Client: There is a tryptophan on a strand of this target, a DUF1330 domain-containing protein from Pseudomonadota. How does my nanobody meet it?

The target: MADLPNTNNEEIEKFKIIAQSDNDRPVLMLNLNRYRPEAEYPKGKLYKEYMTVLDQLLSEVGGEIKWRTKVHGTLVGSQNIHEAIGIWYPSHRAFLNLMSAPSSERNMLLRKEAVAHADLHRCEAD

The starting nanobody: QVQLVETGGGLVQPGGSLRLSCTASGFSGKIYAWTWYRQAPGKQRELVAVISRSGDKTNYTDSVRGRFTISRDNTKNMVYLQMNSLKPEDTAVYYCNVNGSRSWGQGTQVTVSS

Modelled complex:
Amino acid sequence: MADLPNTNNEEIEKFKIIAQSDNDRPVLMLNLNRYRPEAEYPKGKLYKEYMTVLDQLLSEVGGEIKWRTKVHGTLVGSQNIHEAIGIWYPSHRAFLNLMSAPSSERNMLLRKEAVAHADLHRCEAD
Amino acid sequence: QVQLVETGGGLVQPGGSLRLSCTASGFSGKIYAWTWYRQAPGKQRELVAVISRSGDKTNYTDSVRGRFTISRDNTKNMVYLQMNSLKPEDTAVYYCNVNGSRSWGQGTQVTVSS
């Protein structure tokens, strides 16, 4: 998380406050991804390996992919996004625990190779 | 206040088995995920096993895969860790955790020694 480009420090600080509080609660993280050509989304070997390691990483912190869907086009707006992924976590702290989970390093390497652009949004869990 | 109580530790010979239990009380929300961690002297806590909110998704650190089994009882707010084929390297204090939270119990000591 700290090494991600285009971070919004105000939103990160809000997230950390919730994670450290007694009012911590489940969270949905909306990932809007555009993949590099080398990933060959959606059937390529690199994309599939990235998703496999991501699923492993999420399980290490009690998170899970709740849904994911291919983005066929953008009717309004200027983003070029290939996939939208809703990732659920049992708490904000569980999301922050991703950085220290056993699969974290491998996931980060694969993400750098597979993902050209990402937006990450904090959403209501249900 | 969330209180976590780990039980079931003890002294066992290599190759033996133990079953750990953990209860949670004072928790005002839902328990979605349970995690077992362990901590050997002078080391940081490390992940051992996770069971997700569906109960069907489990994960284990590589050193215990195939030997340890995590399970849960949602009606009792309990999580279990069945530990088989125990090795001296499994010696540690074992802790449970709910939802990745900051709350910890006192843990339960597991000692594997001949």
């Amino acid at each position: 998380m700290a090494d991600l480009p285009n971070t919004n420090n105000e939103e990160i600080e809000k997230f950390k406050i919730i994670a450290q509080s007694d009012n911590d609660r489940p969270v949905l993280m909306l990932n809007l991804n555009r993949y590099r050509p080398e990933a060959e989304y959606p059937k390529g070997k690199l994309y599939k390996e990235y998703m496999t390691v991501l699923d492993q990483l999420l399980s290490e912190v009690g998170g899970e992919i709740k849904w994911r869907t291919k983005v066929h086009g953008t009717l309004v707006g200027s983003q070029n996004i290939h996939e939208a992924i809703g990732i659920w976590y049992p708490s904000h702290r569980a999301f922050l625990n991703l950085m220290s989970a056993p699969s974290s390093e491998r996931n980060m390497l694969l993400r750098k190779e597979a993902v050209a652009h990402a937006d990450l949004h904090r959403c209501e869990a249900d | 206040q969330v209180q976590l109580v780990e039980t079931g530790g003890g002294l066992v010979q290599p190759g033996g088995s133990l079953r750990l239990s953990c209860t949670a009380s004072g928790f005002s929300g839902k328990i979605y995920a349970w995690t077992w961690y362990r901590q050997a002297p002078g080391k940081q806590r490390e992940l051992v096993a996770v069971i997700s909110r569906s109960g069907d998704k489990t994960n284990y650190t590589d050193s215990v895969r195939g030997r340890f089994t995590i399970s849960r009882d949602n009606t009792k707010n309990m999580v279990y860790l069945q530990m088989n084929s125990l090795k001296p390297e499994d010696t540690a204090v074992y802790y449970c955790n709910v939802n990745g939270s900051r709350s910890w119990g006192q843990g339960t000591q597991v000692t594997v020694s001949s």

Consultant: Every structure and outcome here is a computational estimate, and none is measured. Numbering each chain sequentially, that tryptophan is W88. Binder Y32 in CDR1 lies against it and target P26 and P90. CDR2 faces the acidic target residues D55, E60 and E64, while CDR3 reaches P90, S91 and R93.

Client: Do R53H in CDR2 and N99G in CDR3 together help or hurt?

Consultant: They hurt predicted binding badly, leaving no reliable placement on the target. R53 originally forms a salt bridge with target E64 and touches W88, while N99 rests against P90. Either loss could be responsible.

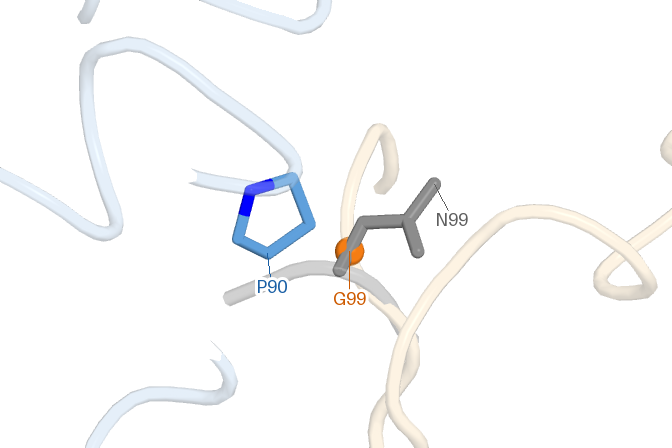
N99G near target P90, with the variant overlaid on the earlier pose; old side chains are gray, new ones orange and target residues blue. Throughout, dashed lines are the polar contacts of just the one model drawn; the text goes by what most predictions agree on, which may be fewer bonds.

Client: Is G100Q in CDR3 an improvement?

Consultant: Yes, a predicted improvement, and it becomes the running best. Glycine only grazes the target, whereas glutamine lies against V61 and A94 and hydrogen-bonds to N97. Its length and amide tip seem to suit this partly nonpolar patch.

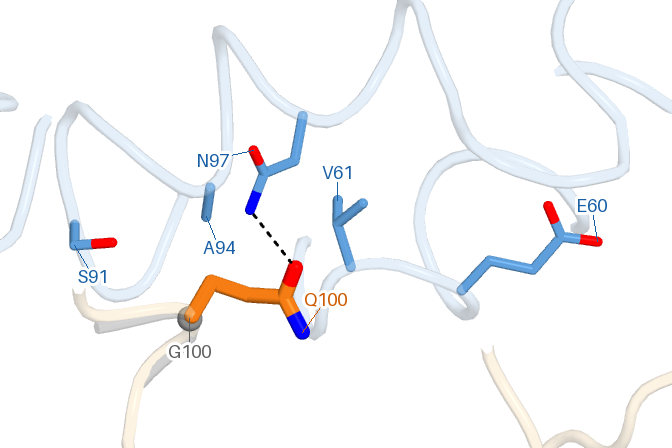
G100Q with target V61, A94 and N97.

Client: Does N59T in CDR2 bring stronger binding than the running best?

Consultant: Yes, much stronger in the predictions, so it is kept. Threonine gives up asparagine's hydrogen bond to the target's Q56 backbone, retains the one to target S59, and nestles against S59 and E60. The snug fit of a branched side chain probably outweighs the lost bond.

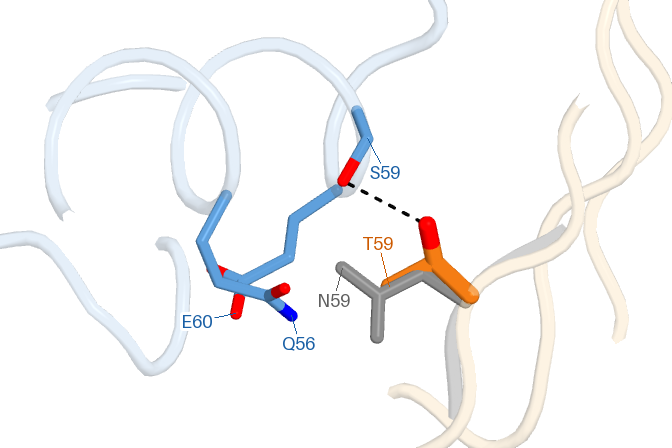
N59T with target Q56, S59 and E60.

Client: Is binding better after S52R in CDR2, or not?

Consultant: Not better; predicted binding is about unchanged, so serine stays. Serine has no lasting contact, and arginine reaches target G62 and E64 without forming a salt bridge. Extra touching alone apparently adds little.

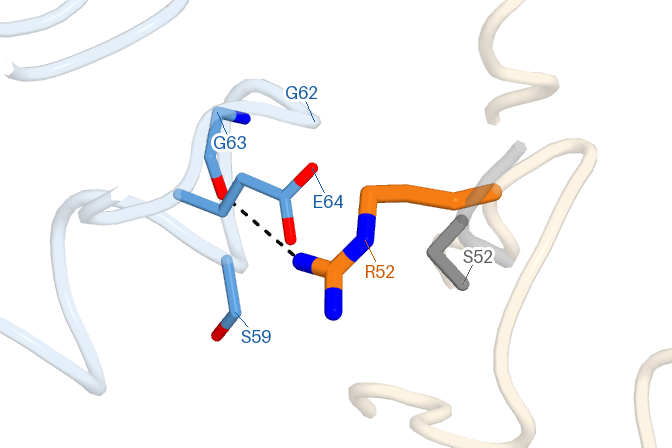
S52R with target G62 and E64.

Client: Does K57Y, in the same loop, help or hurt?

Consultant: It hurts the prediction severely. Lysine forms a salt bridge with target D55 and leans on S59, while tyrosine holds no consistent contact. An uncharged ring seems a poor substitute for a flexible, positive side chain here.

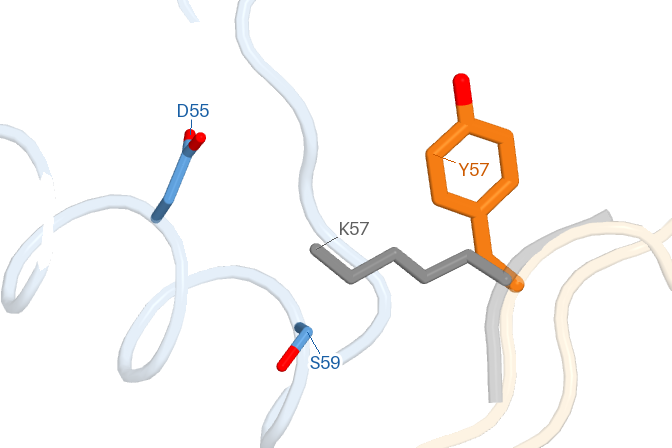
K57Y with target D55 and S59.

Client: Does pairing S52R with Q100G improve on the running best?

Consultant: No, it is a predicted regression. R52 hydrogen-bonds to the backbone of target G62 and G63. G100 bonds to N97 through its own backbone but loses V61 and A94. The binder shifts, gaining framework contacts while losing others, including T59's bond to target S59. Since S52R alone is neutral, removing glutamine is the likelier cause.

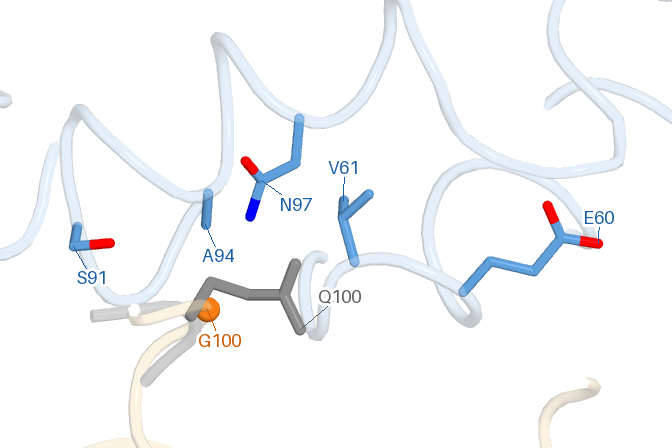
Q100G with target V61, A94 and N97.

Client: Do Y32Q in CDR1 and V50A in CDR2 strengthen binding?

Consultant: No, modelled binding weakens sharply. Q32 still meets target W88 and P90 but loses P26. A50 loses valine's contact with E60, and T59's hydrogen bond moves from target S59 to Q56. Both changes remove nonpolar bulk, a plausible cause, though their effects can't be separated.

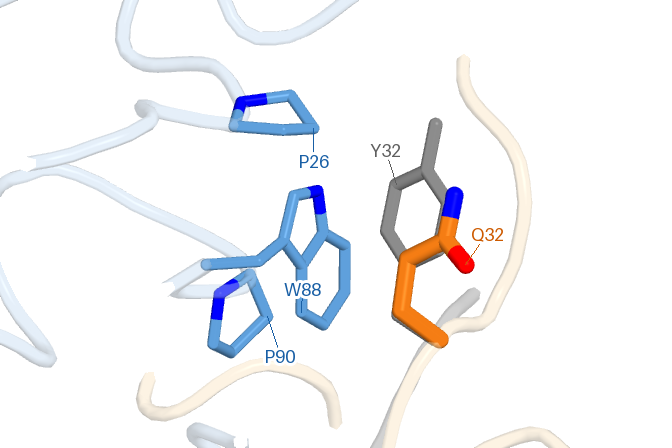
Y32Q with target P26, W88 and P90.

Client: Is binding better after G29N in CDR1?

Consultant: Not better; the prediction is about level, and the change is dropped. Glycine makes no regular contact, and asparagine adds a hydrogen bond to the backbone of target D24. At the edge of the site, that bond may merely replace one to water.

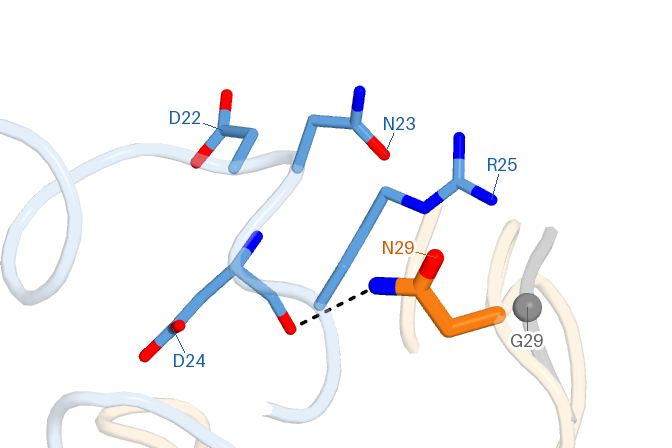
G29N with target D24 and its neighbours.

Client: Does K57T help or hurt?

Consultant: It hurts predicted binding greatly. Threonine touches target E64 and hydrogen-bonds to K66, in place of lysine's contacts with D55 and S59. Like tyrosine, it forfeits the salt bridge, which suggests that lysine's charge and reach matter.

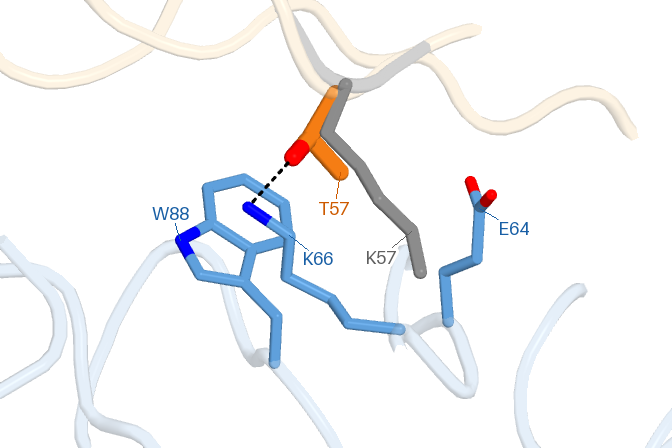
K57T with target E64, K66 and W88, the old binder overlaid on the new pose.

Client: Is the Q100I variant an improvement?

Consultant: No, a predicted step back. Isoleucine touches target V61, R93, A94 and N97, and its backbone bonds to S91, but glutamine's hydrogen bond to N97 is gone. Broader nonpolar contact apparently can't replace the amide.

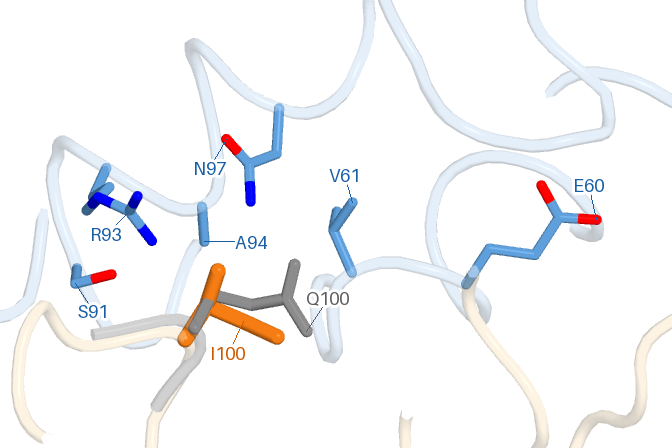
Q100I with target V61, S91, R93, A94 and N97.

Client: Does S101E in CDR3 bring stronger binding?

Consultant: No, it is expected to be far weaker. Serine just brushes target R93. Glutamate, instead of pairing with that arginine, lies against target D24, where the two negative charges may repel.

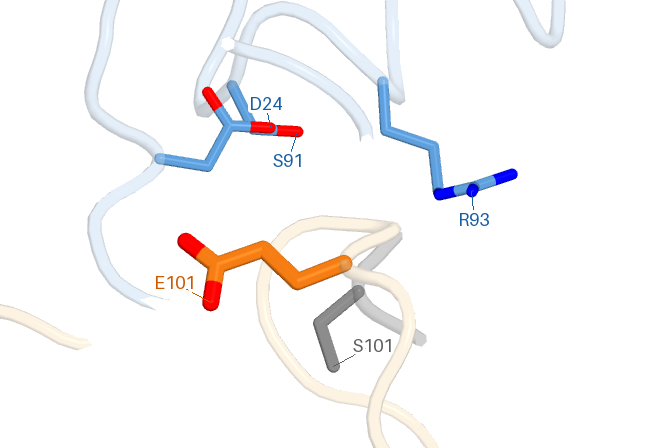
S101E with target D24, S91 and R93.

Client: Is binding better after S52R with G55D, both in CDR2, or not?

Consultant: Better, yes, by prediction, and the pair joins the running best. Neither old residue has a lasting contact. Now R52 hydrogen-bonds to the target's G63 backbone and lies along E64, and binder S54 gains a hydrogen bond to E64. The binder's new D55 also sits near E64, a like-charge pairing that doesn't explain the gain. It may help arrange the loop, but with S52R neutral alone and G55D untested alone, the credit goes to the combination.

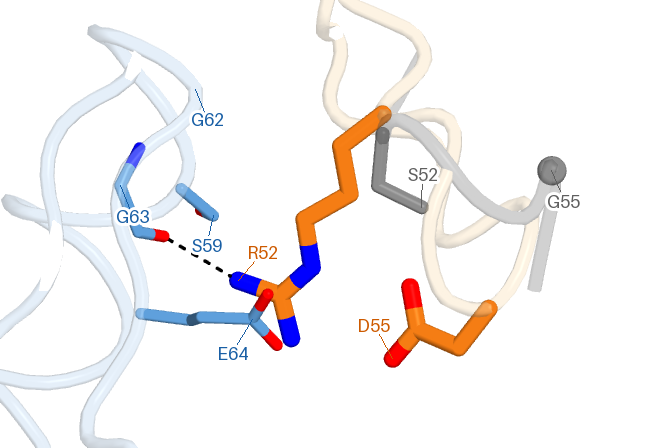
S52R and G55D with target G63 and E64.

Client: Do N99Y and Q100M help or hurt?

Consultant: They hurt heavily in the predictions, and no trustworthy binding position emerges. That leaves no assurance of N99's contacts with target P90 and S91, or Q100's with V61, A94 and N97. Tyrosine may be too bulky, and methionine lacks the amide, but neither is isolated.

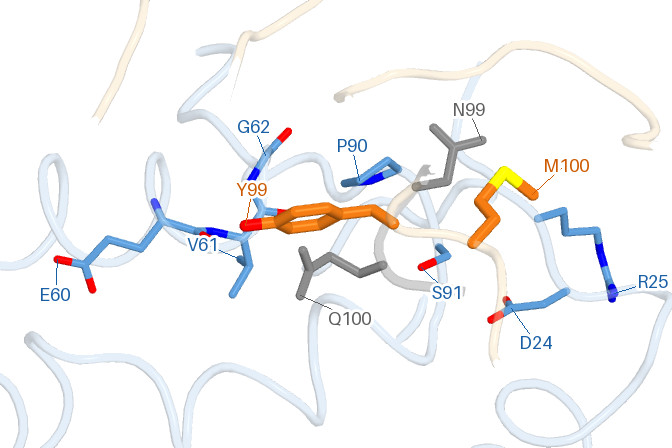
N99Y and Q100M near target V61, P90 and S91, with the variant overlaid on the earlier pose.

Client: Is N99Q on its own an improvement?

Consultant: No, a large predicted regression. Glutamine keeps the contact with target P90 and the backbone bond to S91, but also extends to V61 and A94. Binder Q100 loses both of those, along with its bond to N97. One extra carbon seems enough to displace the neighbour.

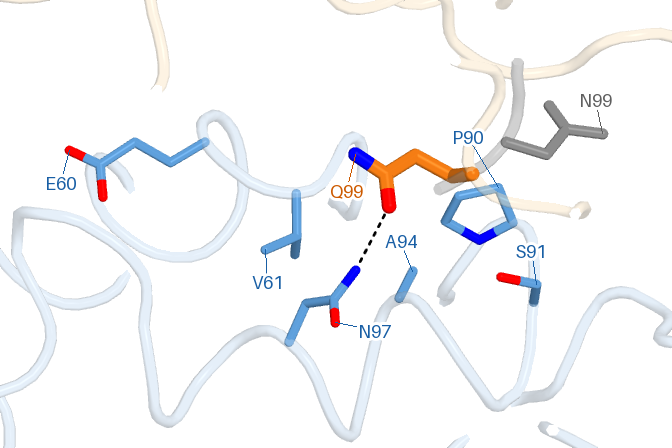
N99Q with target V61, P90, A94 and N97.

Client: Does R52W, together with R102E in CDR3, strengthen binding?

Consultant: No, computed binding falls steeply, with no dependable arrangement of the complex. The arginines being replaced both hydrogen-bond to the target's backbone, R52 at G63 and R102 at Q20. Removing their positive charges beside a largely acidic surface could be costly, but I can't apportion the blame.

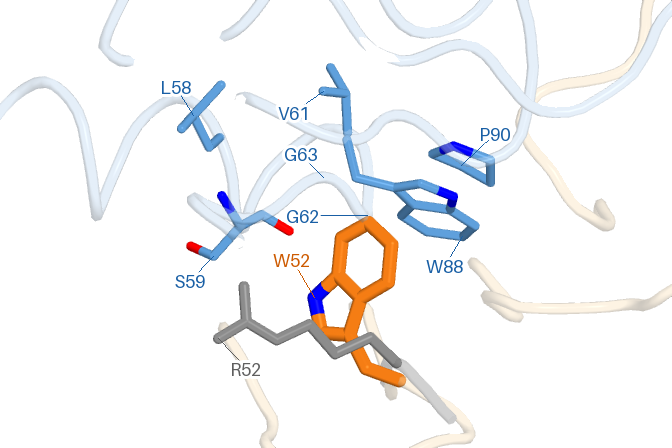
R52W near target G62, G63 and W88, with the variant overlaid on the earlier pose.

Client: Is binding better after S54L in CDR2, or not?

Consultant: It is predicted to be worse. Serine hydrogen-bonds to target E64, while leucine only skims E64 and K66. R52 gains a salt bridge with E64, yet that doesn't compensate. This charged spot seems to prefer a small hydroxyl.

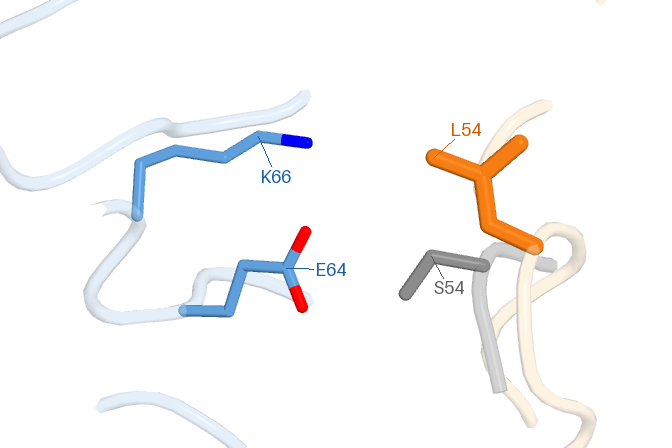
S54L with target E64 and K66.

Client: Which design is best overall?

Consultant: The one carrying G100Q, N59T, S52R and G55D. Its interface is modelled with confidence, and its predicted binding is far better than the starting nanobody's.

Its sequence: QVQLVETGGGLVQPGGSLRLSCTASGFSGKIYAWTWYRQAPGKQRELVAVIRRSDDKTTYTDSVRGRFTISRDNTKNMVYLQMNSLKPEDTAVYYCNVNQSRSWGQGTQVTVSS

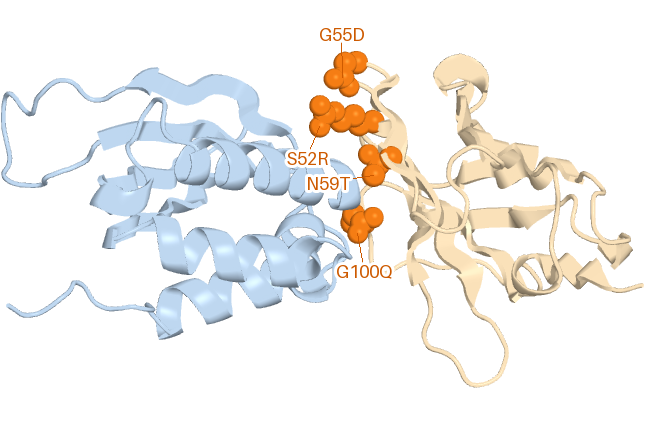
The final complex, with the target pale blue, the binder pale orange and side chains that differ from the start as orange spheres.

Client: So what does this target want from a binder?

Consultant: In CDR3, the predictions favor a compact asparagine at 99 against target P90, leaving room for glutamine at 100 to cover V61 and A94 and bond to N97. In CDR2, they favor threonine at 59 against target S59 and E60, serine at 54 bonding to E64, and arginine at 52 accompanied by aspartate at 55. Lysine at 57 beats both alternatives, although the final model keeps its contact with target S59 without the salt bridge.

Binder Y32 over the tryptophan and prolines, L47 and V50 against E60, and R102 at Q20 complete the interface, though none is tested alone. The predictions argue against lengthening 99, removing the amide at 100, putting glutamate at 101 near target D24, or placing leucine at 54. They give little reward for an added contact by itself, especially one that costs a neighbour its own.